# Side-chain changes in a nanobody designed against a MarR family regulator

The target was a DNA-binding MarR family transcriptional regulator from Actinomycetes.

Target sequence: MTEPGTGGPADPLGAPSDAAAEDEAFDELVHAPLRLRTCALLDQAHDVRFAVLQEVLGVSASVLSKHVSALGRAGYVTVGKHWADQRTRTTVRLTPAGRRAYRAHVAALRAIVGEG

Starting nanobody, numbered sequentially along the chain: EVQLVESGGGLVQPGGSLRLSCAASGFTFTPLDSIHWVRRAPGKGEELVARIFIFQGRTYYADSVKGRFTISADISKNTAYLQMNSLRVEDTAVYYCARVNYAGNDDSDDDPSVHWGQGTLVTVSS

Here is the predicted structure of the unmutated complex.
């Protein structure tokens, strides 16, 4: 029970039931360049401050907010607001569903670009 | 365990150059890591001199050093650098590198993890 992958060739019966979502599932929402980069950063963390995402990704607050909101509407991220240091700080994190969708998307991308 | 060791400090004349190194061990840089160079001059507080987000290459410089100092990193050597050109007497300070990781541990309310080196002295004097 330690094998992460499935055995054998691709299964033509692979419905969008469960294992397919974890193994490979191209996700058009996640595939947009900024959203893909955002998910990649969030997958490495419990949460990340919105301002840090702006800095690391090199985008304005309004651009990032639009993409974070799109991920949020899909249930892939949540936004936390916290009072600290006499101001409100905003953080973003992947939900369990968002993390699964991101990782399945990465697996699908690997299949597309040819893992030789 | 995370360790940072600075080197490259020393005595230099005004107008000279030095290259500081910050060698990291006990971790591998991630896209949420940054390296900060902070200096403390005698009798003064700390000043953030330069910062780099290692993977993205995005930098910040204090106004006092823009155009003279360049921060860089070599991920394969787990090392960051501060090239200091056109040094002035007022650049005299102990220079510290710090690793700041923004991944968070999540009990928290977003404080980054910070690790400091021991510092290296730069003296600019005739």

All structures and binding outcomes here were predicted by computation, not measured in an assay.

## The CDR2 and CDR3 contacts

In round 1, F53->R, applied to CDR2, yielded a far looser predicted binder. The phenylalanine had rested against E55 and V56 on a target helix, whereas the arginine variant could not be placed reliably. Despite the nearby glutamate, this site seemed to need an aromatic face more than a positive charge.

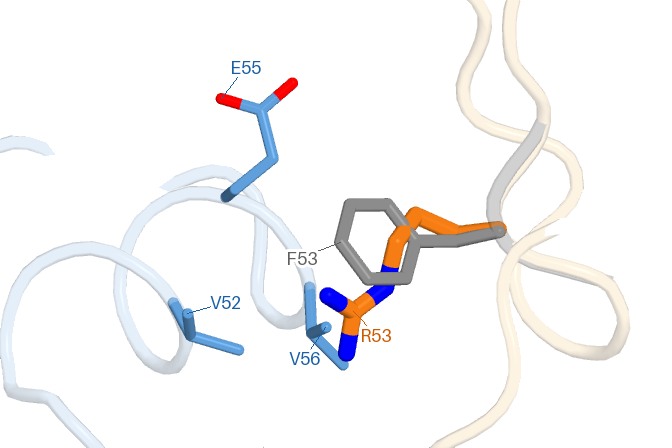
F53->R overlaid on the earlier pose, with the old side chain gray, the new one orange and target V52, E55 and V56 blue. In every panel, a dashed line is a polar contact in that particular model; the text goes by what most predictions agree on, which may be fewer bonds.

With D110->I in CDR3, modelled binding appeared essentially unaffected in round 2, and the parent sequence was retained. Salt bridges to target R49 and R89 and a backbone hydrogen bond to R49 gave way to packing against target D47 and H82. Binder D107 paired with target R93 but approached the like-charged D47, so gains and losses may have cancelled.

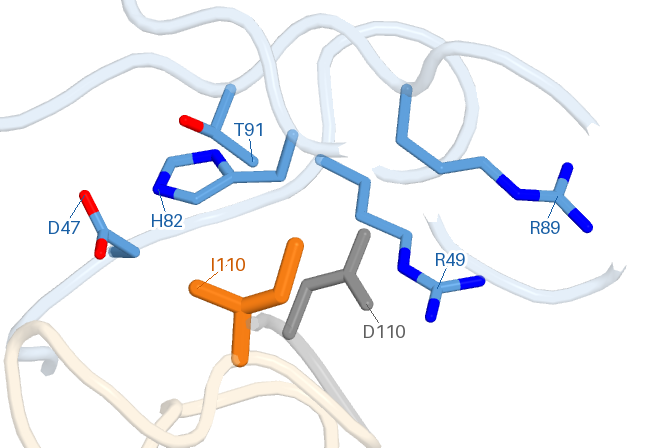
D110->I beside target D47, R49, H82, R89 and T91.

## The target's helices and neighboring strands

Against the parent sequence, P31->L in CDR1 plus F53->W was predicted to make a far better binder in round 3, and both were carried forward. L31 added contact with target A40 and a backbone hydrogen bond to Q44, while W53 extended its reach to target V52. Leucine has the backbone NH that proline lacks, and tryptophan offers a broader ring system, but neither mutation could be credited separately.

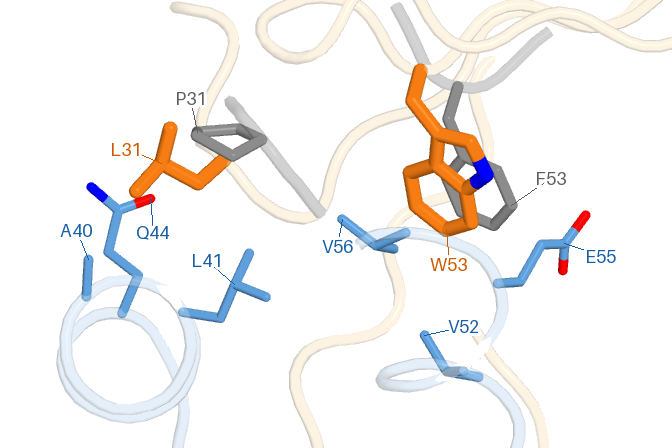
P31->L and F53->W with target A40, L41, Q44, V52, E55 and V56.

Round 4 examined D110->G, which enhanced predicted binding and was kept. In the updated parent sequence, the aspartate had no persistent partner. Glycine hydrogen-bonded through its backbone to target R49, and a main-chain bond between binder A103 and target H46 replaced one between binder G104 and target D47. Added flexibility may have let CDR3 settle more comfortably.

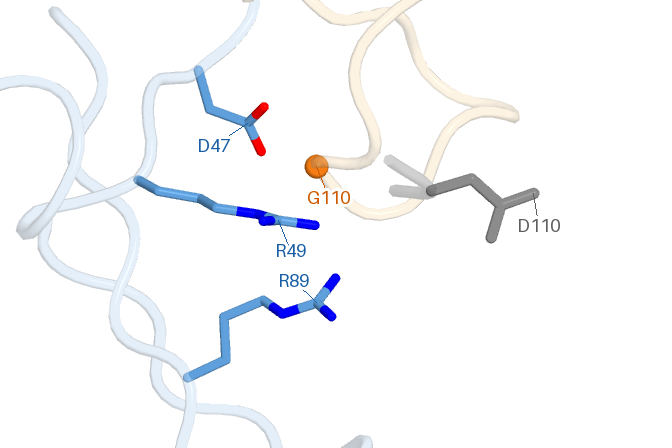
D110->G near target D47, R49 and R89, with the old binder overlaid on the new pose.

Round 5 put R51->K in CDR2 and Y102->L in CDR3: a far poorer predicted binder than the parent sequence, which stayed unchanged. K51 preserved the salt bridge to target E55, and L102 touched target V48 and V56 as well as V52. However, binder L31 lost its hold on target Q44, and binder L32 left target V48. Either mutation could have unsettled CDR1.

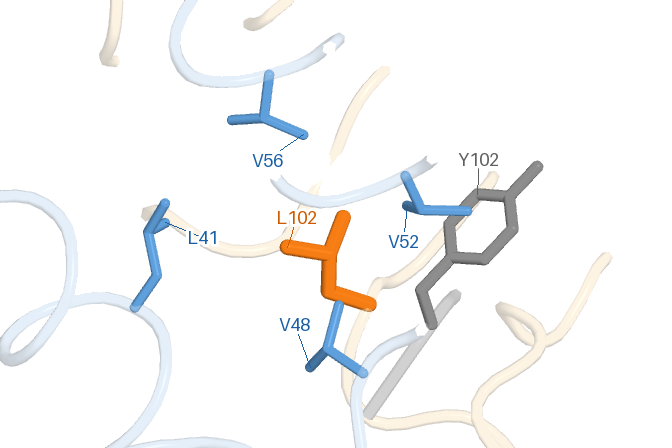
Y102->L among target L41, V48, V52 and V56.

In the round 6 simulations, the CDR3 variant D109->Y was predicted to bind more favorably and became the parent sequence. The backbone hydrogen bond to target R89 persisted, while tyrosine added contact with H82 on a target strand. Laying a ring against histidine plausibly helped, as may a new backbone hydrogen bond from binder N105 to target H46.

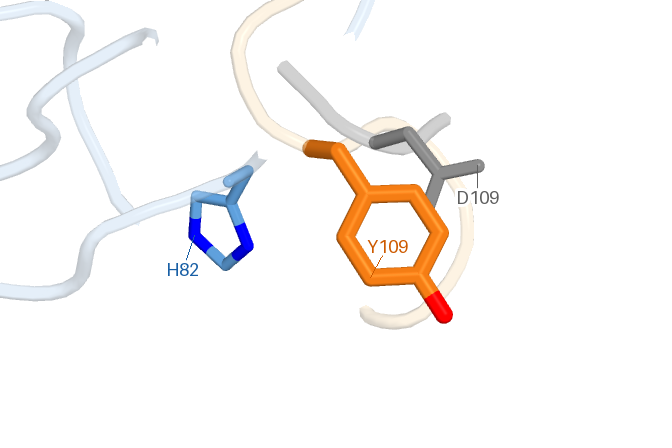
D109->Y beside target H82.

In round 7, W53->N yielded a far looser predicted binder and was discarded. Where tryptophan had covered target V52, E55 and V56, asparagine only grazed E55 and V56, and binder R58 lost hydrogen bonds to the target backbone at V56 and L57. A small polar amide was probably poor cover for the valines.

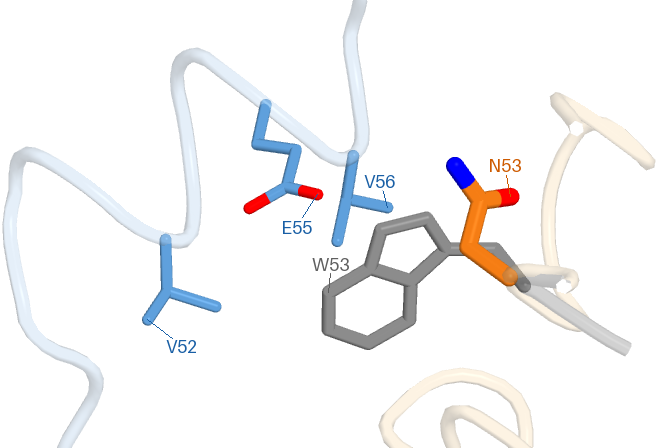
W53->N facing target V52, E55 and V56.

With L31->Y and Y109->Q in round 8, computed binding appeared greatly diminished, and neither was kept. Y31 touched target L41 instead of A40, while its neighbor L32 lost target Q44 and A45. Q109 still met target H82 but lacked the bond to R89. Crowding in CDR1, looser anchoring of CDR3, or both could have been responsible.

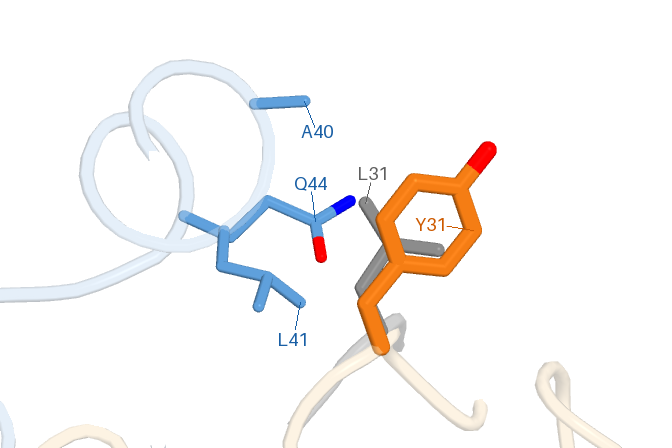
L31->Y beside target A40, L41 and Q44.

Against the same parent sequence, L31->I with Y109->M was predicted to leave a poorer binder in round 9 and was set aside. I31 exchanged target A40 for L41 and lost the backbone hydrogen bond to Q44. M109 retained target H82 but not the bond to R89. Hydrophobic character alone apparently did not suffice at one or both positions.

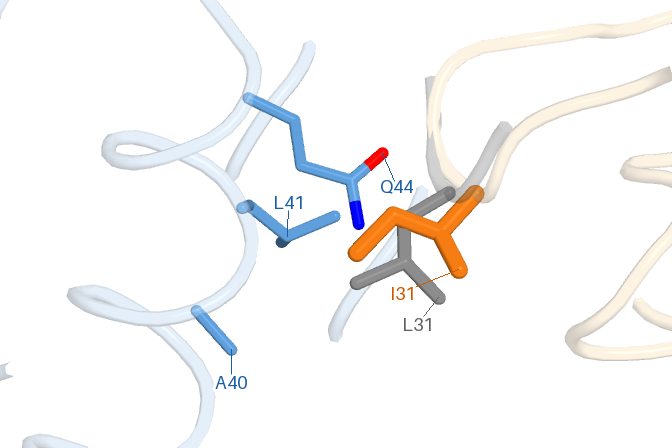
L31->I beside target A40, L41 and Q44.

## CDR2 around target V56

Round 10 examined W53->K, which sharply diminished predicted binding and was rejected. With the ring that had covered target V52, E55 and V56 gone, no dependable binding arrangement emerged. As with arginine, a flexible cation seemed unsuited to this largely nonpolar patch.

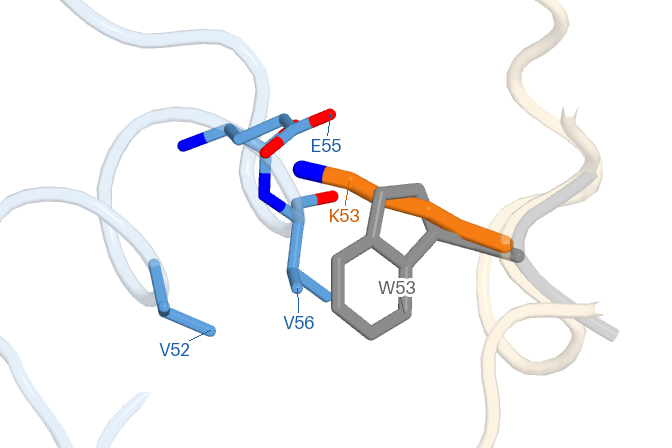
W53->K overlaid on the earlier pose, with target V52, E55 and V56.

Round 11 placed Q56->S in CDR2: a poorer predicted binder, so glutamine stayed. It had leaned against target V56, which serine scarcely reached. Binder R58 also lost hydrogen bonds to target V56 and L57, suggesting that the longer side chain helped seat the loop.

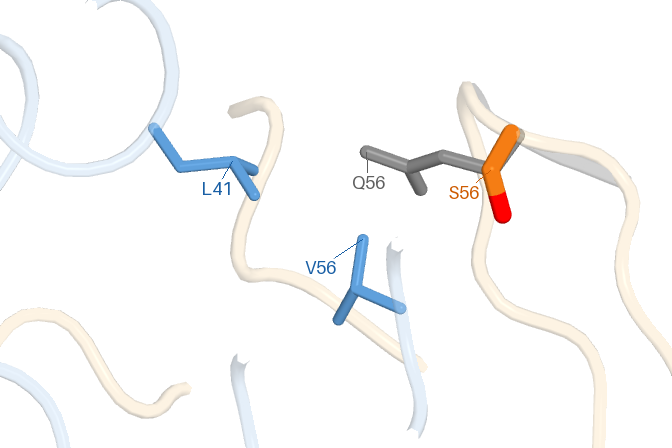
Q56->S near target L41 and V56.

In the round 12 simulations, the W53->V variant was computed to bind far less favorably and was dropped. Valine kept target V56 but lost V52 and E55, and the nanobody shifted. Binder F55 moved against target A40, L41 and V56 as CDR1 contacts with A40 and Q44 were lost. Position 53 appeared to require breadth as well as hydrophobicity.

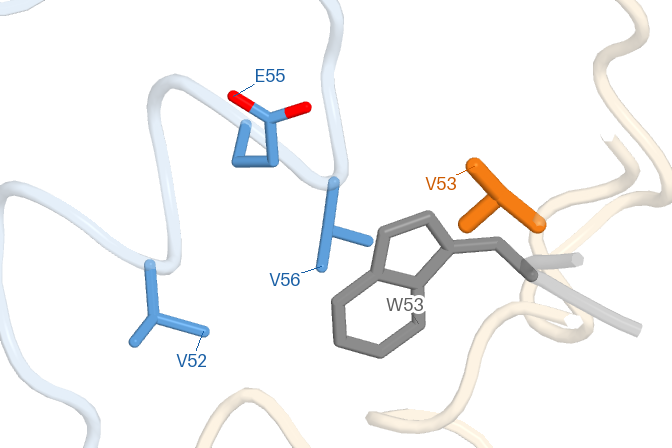
W53->V facing target V52, E55 and V56.

In round 13, R58->V yielded a predicted binder roughly equivalent to the parent sequence, which was retained. Arginine had hydrogen-bonded to the target backbone at E55, V56 and L57, whereas valine merely brushed E55 and V56. Arginine had also sat near target R37, so repulsion may have offset the value of those bonds.

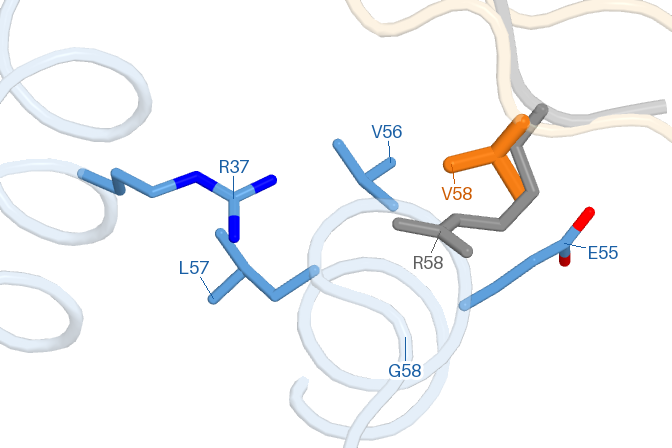
R58->V with target R37, E55, V56, L57 and G58.

## The target's H46 loop and flanking helices

With D106->E and G110->K in CDR3, modelled binding appeared diminished in round 14, and neither was adopted. D106 had hydrogen-bonded to target H46, but the longer glutamate made only glancing contact. K110, like glycine by this stage, hardly engaged the target, though it brought positive charge toward R49 and R89. Binder A103 also lost its main-chain bond to target H46, a disturbance attributable to either mutation.

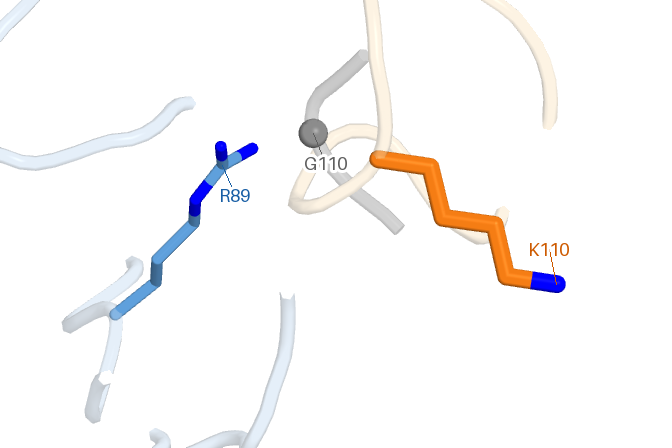
G110->K near target R89, with the old binder overlaid on the new pose.

Against the parent sequence, R58->W was predicted to leave a far poorer binder in round 15 and was rejected. Tryptophan contacted target V56 and bonded to its backbone, but gave up E55, L57 and G58. Because valine had shed arginine's hydrogen bonds without evident cost, the rigid bulk of tryptophan was the likelier problem.

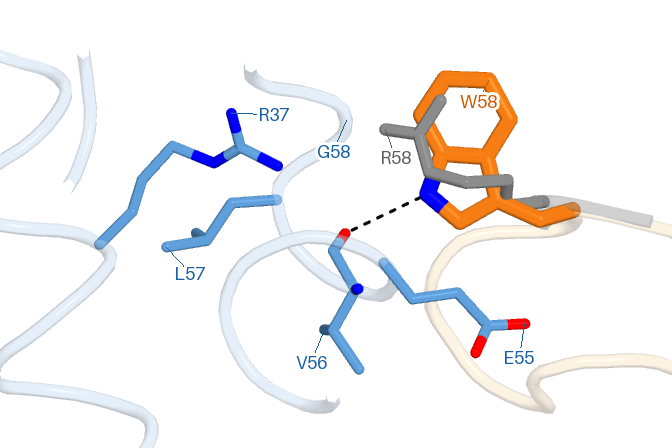
R58->W with target R37, E55, V56, L57 and G58.

Round 16 examined Q56->L, which greatly diminished predicted binding and was not kept. Leucine lay against target V56 as glutamine had, and binder L31 gained contact with target L41. These contacts did not explain the decline.

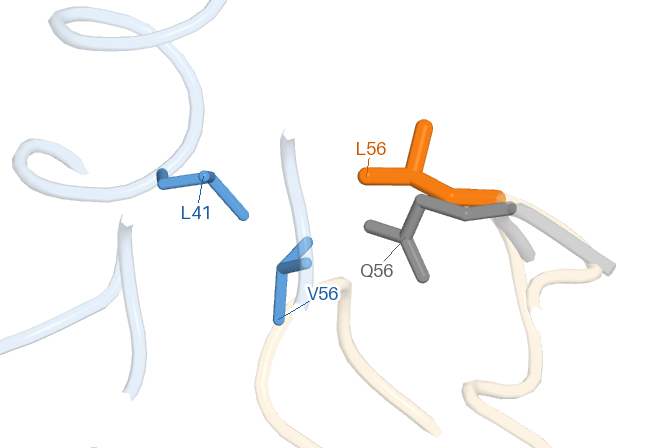
Q56->L near target L41 and V56.

Round 17 introduced A103->F in CDR3: a poorer modelled binder, so alanine remained. Phenylalanine preserved the contact with target A45 and the main-chain bond to H46, and also reached Q44. Meanwhile, binder L32 lost target Q44 and binder N105 lost its bond to target H46, suggesting that the ring displaced its neighbors.

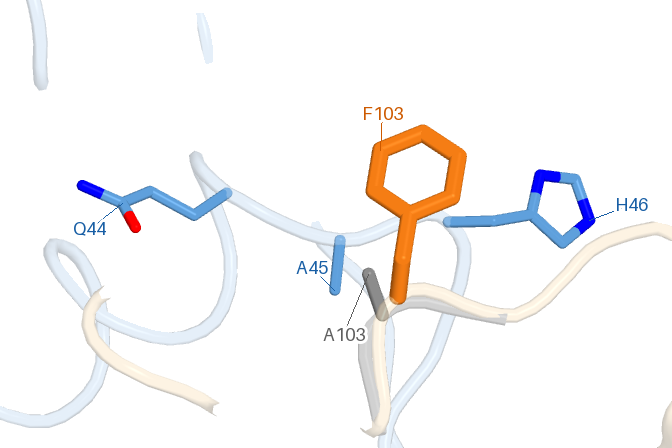
A103->F beside target Q44, A45 and H46.

In the round 18 simulations, the CDR1 variant L32->K was predicted to bind far less favorably and was discarded. Leucine had nestled among target L41, Q44, A45 and V48, whereas the lysine variant found no well-defined placement. Burying a charge in this mostly nonpolar site was probably too costly.

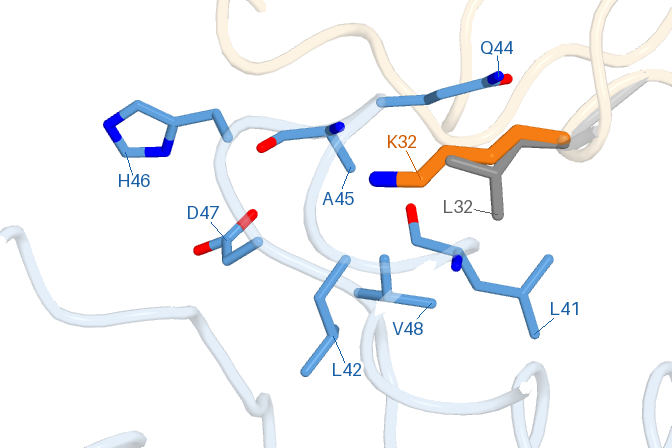
L32->K overlaid on the earlier pose, with target residues including L41, Q44, A45 and V48.

## The interface as a whole

The best design arose in round 6 and carried P31->L, F53->W, D109->Y and D110->G. It was predicted to bind far better than the starting nanobody, through a confidently modelled interface.

Final sequence: EVQLVESGGGLVQPGGSLRLSCAASGFTFTLLDSIHWVRRAPGKGEELVARIWIFQGRTYYADSVKGRFTISADISKNTAYLQMNSLRVEDTAVYYCARVNYAGNDDSYGDPSVHWGQGTLVTVSS

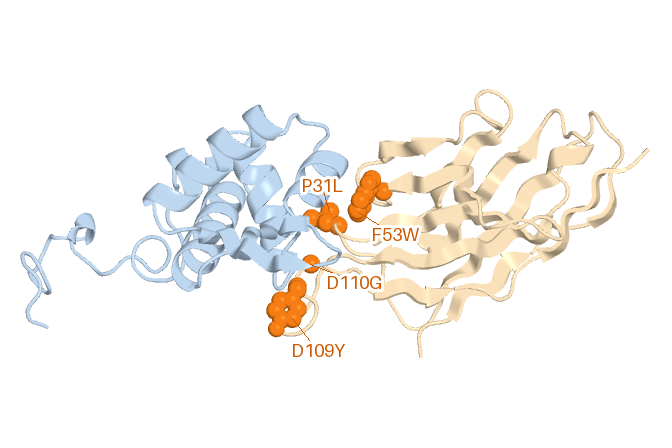
The final complex, with the target pale blue, the binder pale orange and side chains differing from the start as orange spheres.

The predictions favored nonpolar cover for the target's helices: binder leucines at 31 and 32 against the surface from A40 to V48, and tryptophan at 53 across target V52, E55 and V56. Around these, they favored keeping binder Q56 and the combination of R51, paired with target E55, and Y102, against target V52. In CDR3, they preferred a small A103 beside the target's H46 loop, tyrosine at 109 against target H82, and glycine at 110. Binder D106 bonded to target H46, and binder D111, never varied, paired with target R89.

The predictions disfavored lysine at binder position 32, positive or small side chains at 53, serine or leucine at 56, and bulky rings at 58 or 103, although position 58 accepted valine about as well as arginine.